Q: The target is a YCII-related domain-containing protein from Smittium culicis, possibly just one domain of it: MENSSQSVLANDKFYHVTIKDYTDSECIDRRMKVREPHLKELNMLIEKKTIVFAGALIGKSSSSNTNIMVGSAIVVRADNEANARKILENDQFAKNDVWDMSTFEISEIKPVLN

The starting design is a 65-residue minibinder: MSLVEKFDKLLAKIEDEDIRRTIKLFFKYEYLDKGMSDETIQEFIERLEEAIENGEAEELALSLP

The two are predicted to dock like this:
Amino acid sequence: MENSSQSVLANDKFYHVTIKDYTDSECIDRRMKVREPHLKELNMLIEKKTIVFAGALIGKSSSSNTNIMVGSAIVVRADNEANARKILENDQFAKNDVWDMSTFEISEIKPVLN
Amino acid sequence: MSLVEKFDKLLAKIEDEDIRRTIKLFFKYEYLDKGMSDETIQEFIERLEEAIENGEAEELALSLP
């Protein structure tokens, strides 16, 4: 007897997404304020295998050579591109203007094992 | 001196404004606003002090989000 979770996983595709943070001086405040609910919801999606990978994009400060976080890279499991976008649009970072969703970039990928 | 005053003095040793602000905001939202105990706050302050002494304040700031 097949369980429903395996059937769903067999039909899903994988999408690599990048999204940049807003660059205004208050973005880091908004990011830190919603950090905990963002990580909680992200971890739930990872546990459900909806998100396969999530990490911060590292860039340089506009005023110095200091490494800062400038966005996110995420691998989403979804049945199509539109559904992958909807999942990320529901993130606390999208809702609270941490992510500049106009910078959203998405590509279908085939994961390769470690 | 208070733990907050100790934190502020350590933070002032960090030259880069982006690093200082990241650590300050993390301390505010994850420790002060949550009412963490003095012992827990002291542990973070010791982590910050060690990072500054080892030249690792940037690495600490990147690990917080």

How does it sit?

A: The binder's second helix lies against a helical stretch of the target, with Leu25, Phe26 and Tyr29 gathered around the target's Met32. The binder's Asp16 and fourth helix meet a loop and strand around the target's Thr66 to Ile68, while its tail reaches the target's Arg35 and Met69. All structures here are modelled, so every effect on binding is a prediction, not a measurement.

Q: The starting design is our first incumbent. Does E30L favour binding or disfavour it?

A: It strongly disfavours predicted binding. The binder's Glu30, in helix 2, forms a salt bridge with the target's Arg35, though it also lies near the like-charged Glu36. Leucine may suit these charged neighbours poorly, but the variant has no reliable pose to inspect.

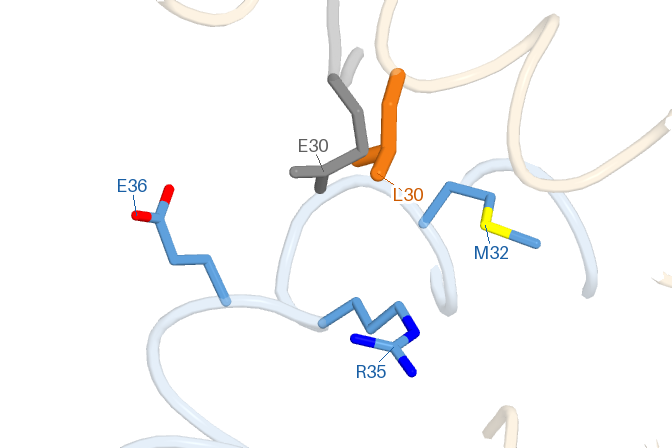
E30L beside the target's Met32, Arg35 and Glu36, with the old side chain gray, the new one orange and target residues blue. The close-ups each come from a single predicted structure, whose polar contacts are dashed; some don't hold up in repeat predictions, and the text doesn't count them.

Q: Would you keep the R21L variant or drop it?

A: Predicted binding hardly shifts, so the incumbent stays. Arg21, in helix 2, hydrogen-bonds to the target's Ser25 backbone, pairs with Glu26 and rests against Ile28. Leucine keeps only the Ile28 contact, suggesting that the polar links are dispensable.

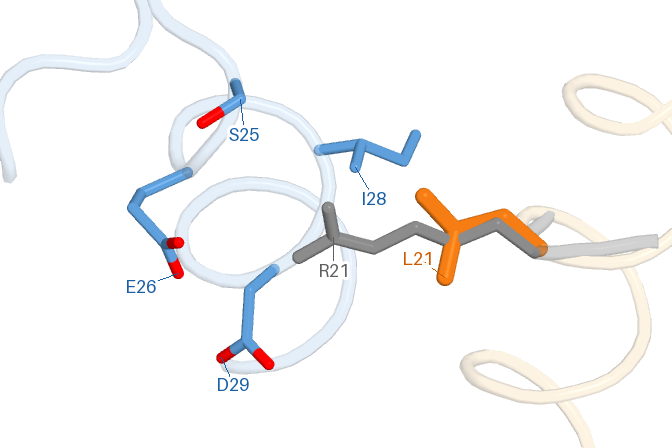
R21L with the target's Ser25, Glu26, Ile28 and Asp29.

Q: How does T22V+F26V+E58Q compare with the incumbent in affinity?

A: It is predicted to fall far short. In the incumbent, Thr22 grazes the target's Ile28 and Met32, Phe26 lies against Met32 and Arg35, and Glu58 in helix 4 touches Thr66 and hydrogen-bonds to Asn67. The variant's placement is uncertain, and this round cannot single out a cause.

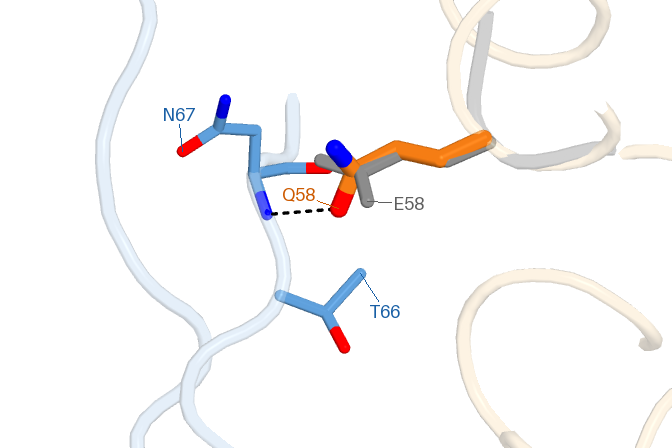
E58Q with the target's Thr66 and Asn67.

Q: Is D18H worth pursuing?

A: Yes, it is predicted to bind better and becomes the incumbent. Position 18, early in helix 2, trades a hydrogen bond to the target's Ser61 for packing against Ile68. A ring plausibly suits that nonpolar side chain better than a carboxylate. The gain comes despite the binder's Glu58 losing its bond to the target's Asn67 backbone and Pro65 easing off Met32 and Met69.

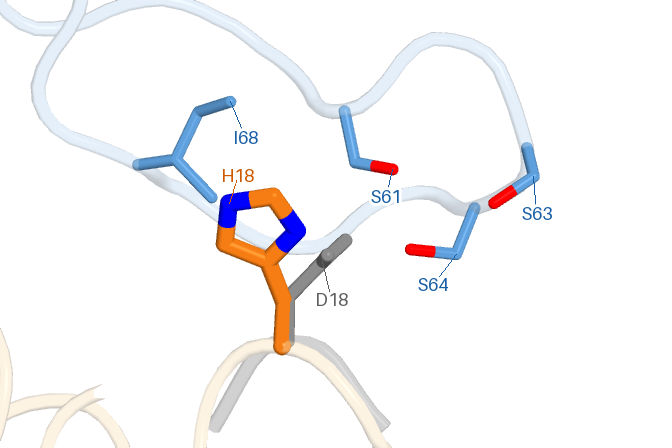
D18H with the target's Ser61, Ser63, Ser64 and Ile68.

Q: Does E30V help binding or hinder it?

A: It hinders it in the prediction. In this incumbent, Glu30 lacks its salt bridge but still sits near the target's Glu36. Valine removes that repulsion, yet only brushes Arg35. It offers no polar partner and fits helices less well, either of which may explain the loss.

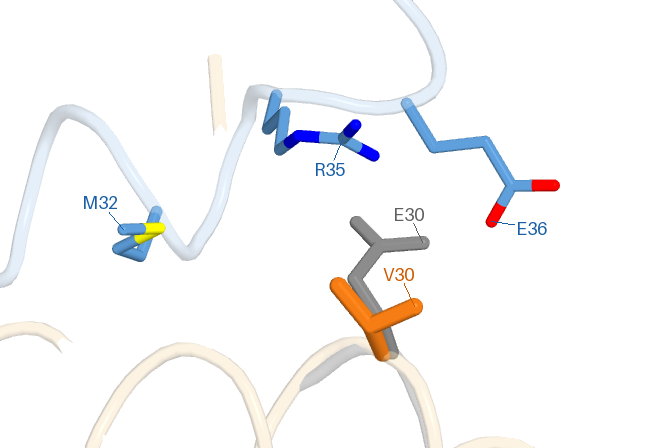
E30V with the target's Met32, Arg35 and Glu36.

Q: Keep F26D or drop it?

A: Drop it; modelled binding suffers badly. The binder's Phe26 spans the target's Met32 and Arg35. Aspartate retains the Met32 contact but forms no salt bridge with Arg35, so the site seems to prefer a broad ring to a complementary charge.

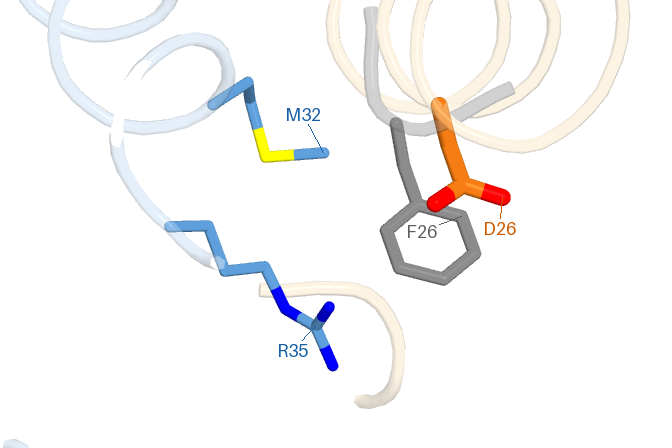
F26D with the target's Met32 and Arg35.

Q: How does L62Y measure up against the incumbent?

A: Its expected affinity is much lower. Leu62, in helix 4, nestles against the target's Asn67 and Ile68. Tyrosine hydrogen-bonds to the Asn67 backbone and reaches Met69 but abandons Ile68, while the binder's Phe26 slips off the target's Met32. The larger side chain probably disturbs the fit.

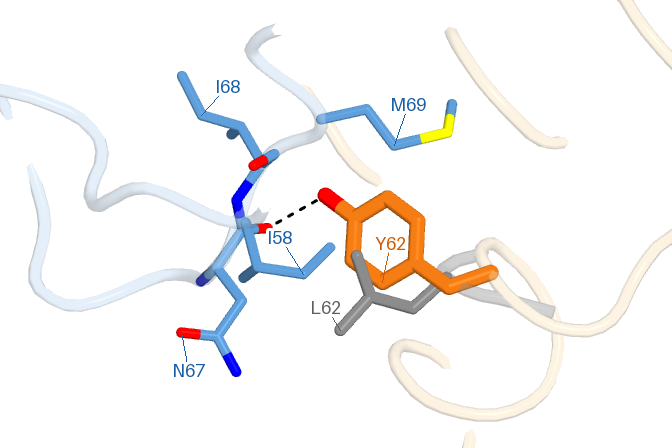
L62Y with the target's Ile58, Asn67, Ile68 and Met69.

Q: Is K34P worth pursuing?

A: Not for binding, which is predicted to stay about the same, so the incumbent remains. Lys34, at the end of helix 2, forms a salt bridge with the target's Glu36, whereas proline makes no lasting contact. That bridge apparently contributes little.

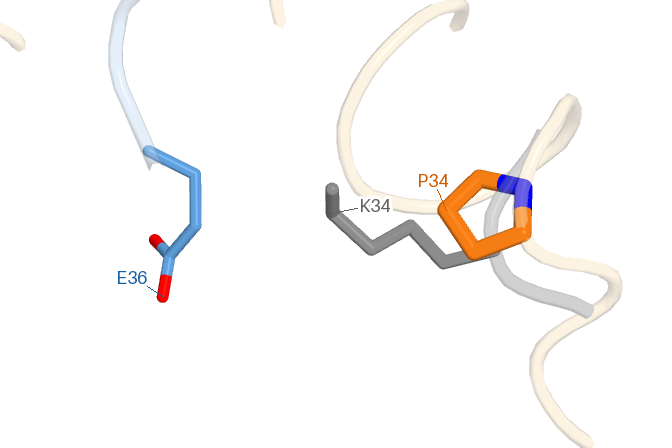
K34P with the target's Glu36.

Q: Does E58D favour binding?

A: No, it disfavours computed binding. Glu58 touches the target's Thr66 and Asn67 and hydrogen-bonds to the latter. Aspartate, one carbon shorter, reaches only Thr66. The binder's Asp16 also trades its hydrogen bond to the target's Thr66 for bonds to Ser61 and Ser63. Reach seems to matter, since the charge is unchanged.

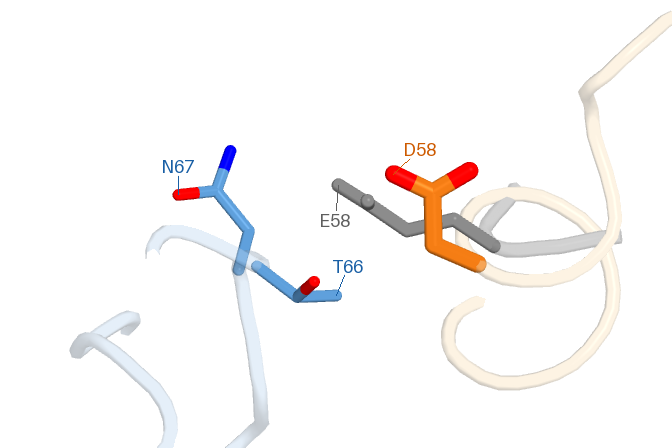
E58D with the target's Thr66 and Asn67.

Q: Would you keep R21F?

A: No, predicted binding weakens. Like leucine, phenylalanine keeps the target's Ile28 and gives up Ser25 and Glu26. Since leucine is tolerated, though in the starting design, the lost polar links alone are an unconvincing explanation. The rigid ring may fit less well, but the contacts don't settle it.

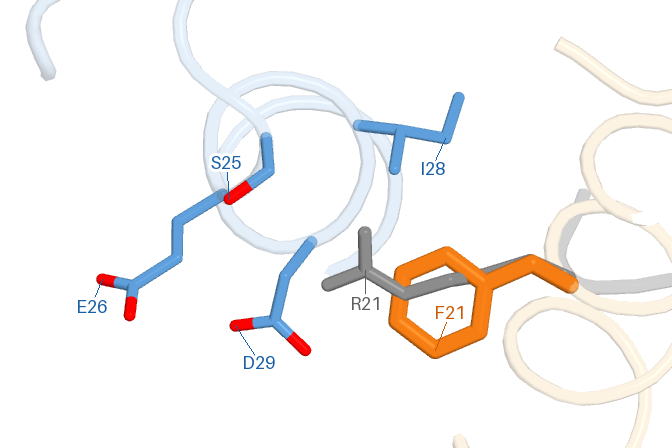
R21F with the target's Ser25, Glu26, Ile28 and Asp29.

Q: How does F26V alone compare with the incumbent?

A: It falls far short in the prediction. Valine loses the target's Arg35 and scarcely reaches Met32, so a small nonpolar side chain seems unable to replace the ring. This substitution could by itself account for the earlier triple variant's loss.

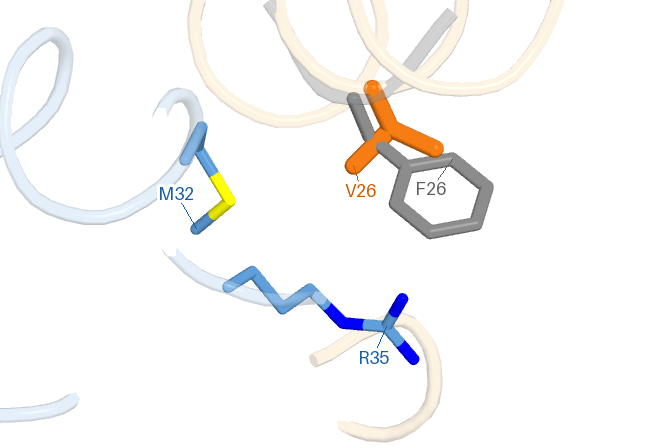
F26V with the target's Met32 and Arg35.

Q: Is E30S worth pursuing?

A: Yes, modelled binding improves, and it becomes the incumbent. Serine replaces a like-charge encounter with the target's Glu36 by a hydrogen bond to it. Leucine and valine also remove the charge yet fare worse, so the benefit likely comes from a small side chain that can donate that bond.

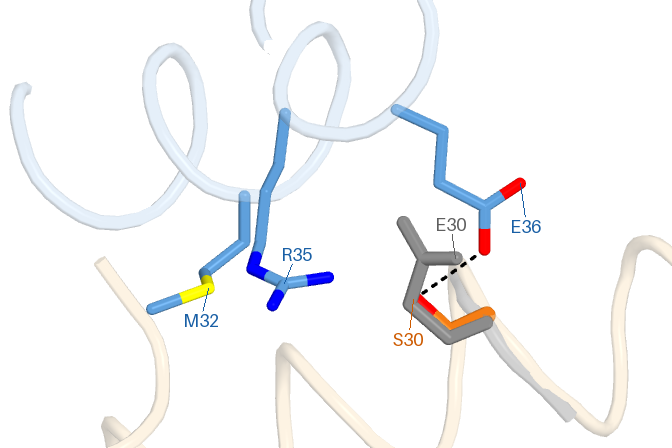
E30S with the target's Met32, Arg35 and Glu36.

Q: Does F26L favour binding or disfavour it?

A: It heavily disfavours predicted binding. Leucine still meets the target's Met32 but loses Arg35, and a new hydrogen bond from the binder's Ser30 to that arginine doesn't compensate. Even a sizeable aliphatic side chain appears a poor stand-in for an aromatic one.

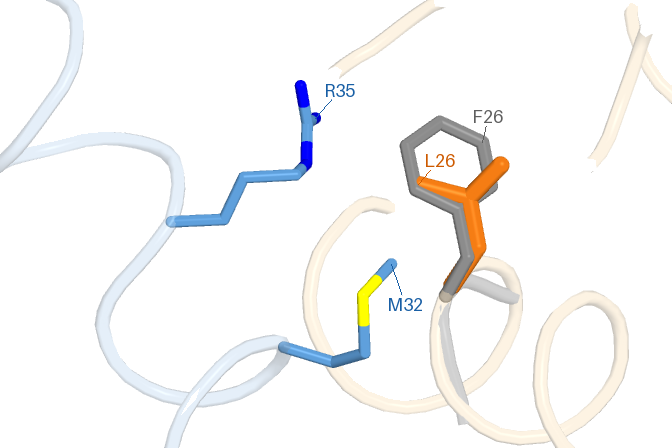
F26L with the target's Met32 and Arg35.

Q: Keep T22V+M36R+L64F or drop it?

A: Keep it; predicted binding improves, making this the incumbent. Val22 settles against the target's Ile28, which threonine only grazed. In the loop after helix 2, Arg36 brushes the target's Glu36, where methionine had no stable contact. In the tail, Phe64 preserves leucine's backbone hydrogen bond to the target's Arg35 and adds packing against Arg35 and Met32, while the binder's Phe26 loosens from Met32. Extra nonpolar contact is a plausible reason, but no single substitution can take the credit.

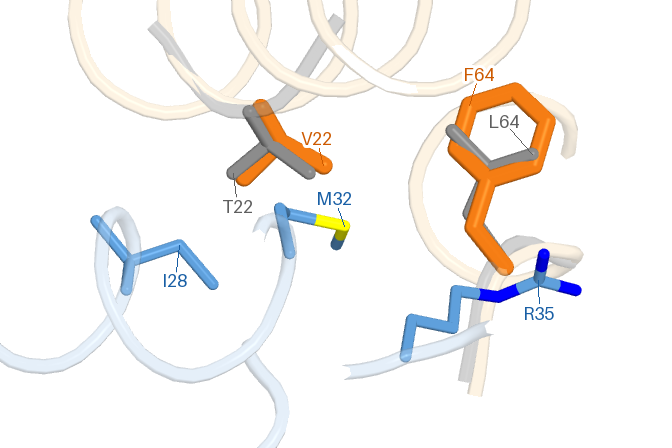
L64F and T22V with the target's Ile28, Met32 and Arg35.

Q: Where does D16A+Y29F+P65I stand against the incumbent?

A: Far below it in expected affinity. Ala16, in the loop before helix 2, loses aspartate's hydrogen bonds to the target's Ser64 and Thr66. Phe29 still lies against the target's Met32 and Lys33 but lacks tyrosine's bond to Asp29. Ile65 presses on the target's Ala56 and Met69, which proline only skims. Meanwhile, the binder's Leu62 and Phe64 lose packing. Either the missing bonds or the shifted tail could be responsible.

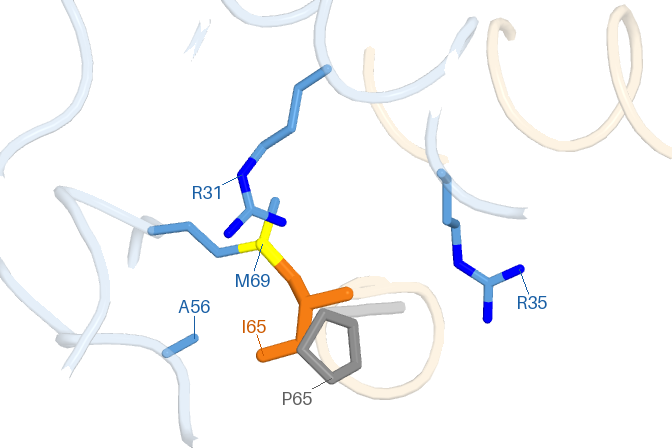
P65I with the target's Arg31, Arg35, Ala56 and Met69.

Q: Is F26Y worth pursuing?

A: Not for binding; the prediction is essentially level, and the incumbent stays. Phe26 now touches the target's Met32 and Arg35 only lightly, and tyrosine firms up the Met32 contact. This tolerance fits a preference for aromatic rings, although the nonaromatic variants all lack Phe64.

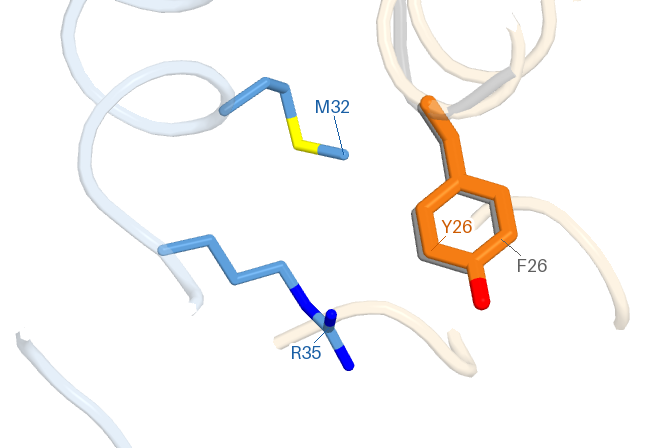
F26Y with the target's Met32 and Arg35.

Q: Does S30P help or hinder?

A: It greatly hinders modelled binding. Proline loses serine's hydrogen bond to the target's Glu36 and finds no steady partner. It probably also distorts helix 2, sitting deeper within it than the tolerated proline at position 34.

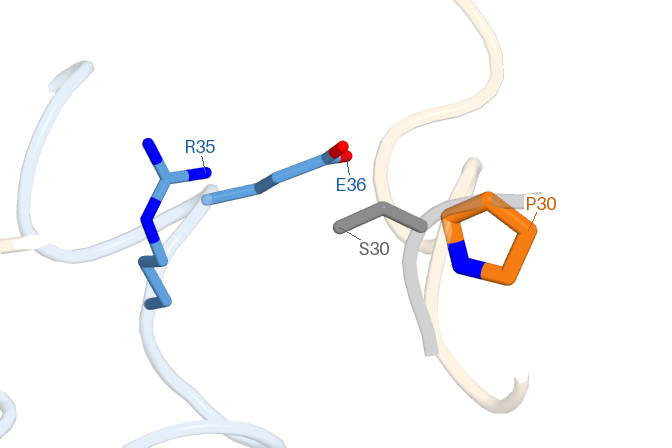
S30P with the target's Arg35 and Glu36.

Q: Would you keep D16N or drop it?

A: Either would do, as predicted binding barely moves; the incumbent stays. Asparagine still rests on the target's Thr66 and hydrogen-bonds to the Ser64 backbone. It loses aspartate's bond to Thr66, but the binder's Glu58 gains one. The negative charge at position 16 seems optional.

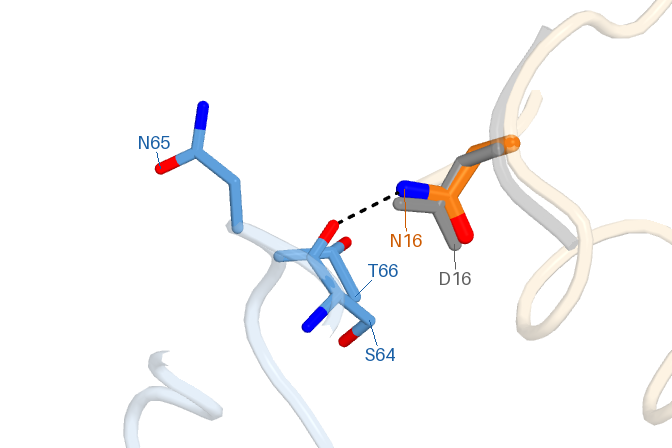
D16N with the target's Ser64, Asn65 and Thr66.

Q: How does K9E+F26Y+P65V compare with the incumbent?

A: It matches it closely in computed affinity and is not carried forward. Position 9, in helix 1, has no steady target contact with either charge. Tyr26 again meets the target's Met32, and Val65 fits against Ala56 and Met69, but the binder's Phe64 stops packing against the target's Arg35. These changes may offset one another.

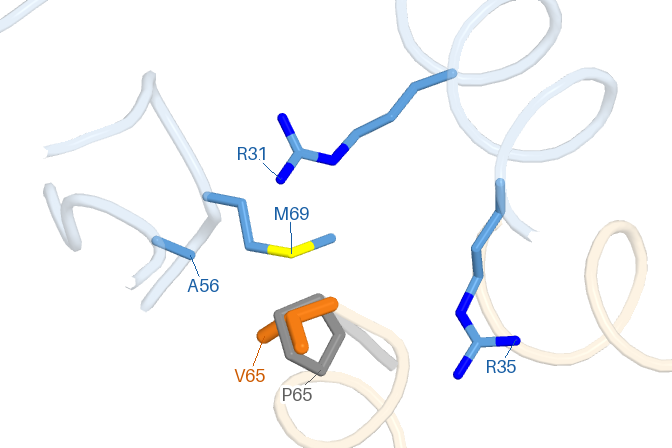
P65V with the target's Arg31, Arg35, Ala56 and Met69.

Q: Which design is best overall?

A: The one carrying D18H+T22V+E30S+M36R+L64F, which has a confidently modelled interface and is predicted to bind far better than the start: MSLVEKFDKLLAKIEDEHIRRVIKLFFKYSYLDKGRSDETIQEFIERLEEAIENGEAEELALSFP

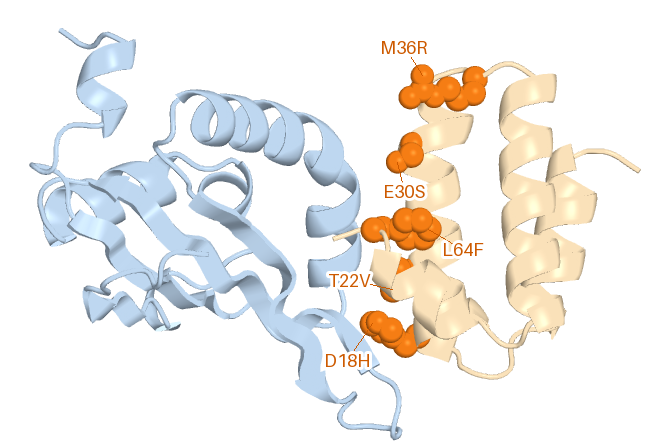
The whole final complex, with the target pale blue, the binder pale orange and the side chains that differ from the start as orange spheres.

Q: What does this target want from a binder?

A: The predictions favour nonpolar cover over the target's Ile28, Met32 and the stalk of Arg35. The binder supplies it through Val22, Leu25, Tyr29 and Phe64, though none is tested by a lone substitution. Position 26 does best with phenylalanine or tyrosine, even though its final contacts are light. The target's Ile68 suits the binder's His18 and Leu62.

Around that core, the predictions favour serine at binder position 30 to bond with the target's Glu36, and glutamate at 58 to reach Asn67. Either aspartate or asparagine serves at 16, beside the target's Ser64 and Thr66. The salt bridges from the binder's Arg21 and Lys34 appear expendable.

The substitutions to avoid are aspartate, valine or leucine at 26, leucine, valine or proline at 30, phenylalanine at 21, tyrosine at 62, and the shorter aspartate at 58.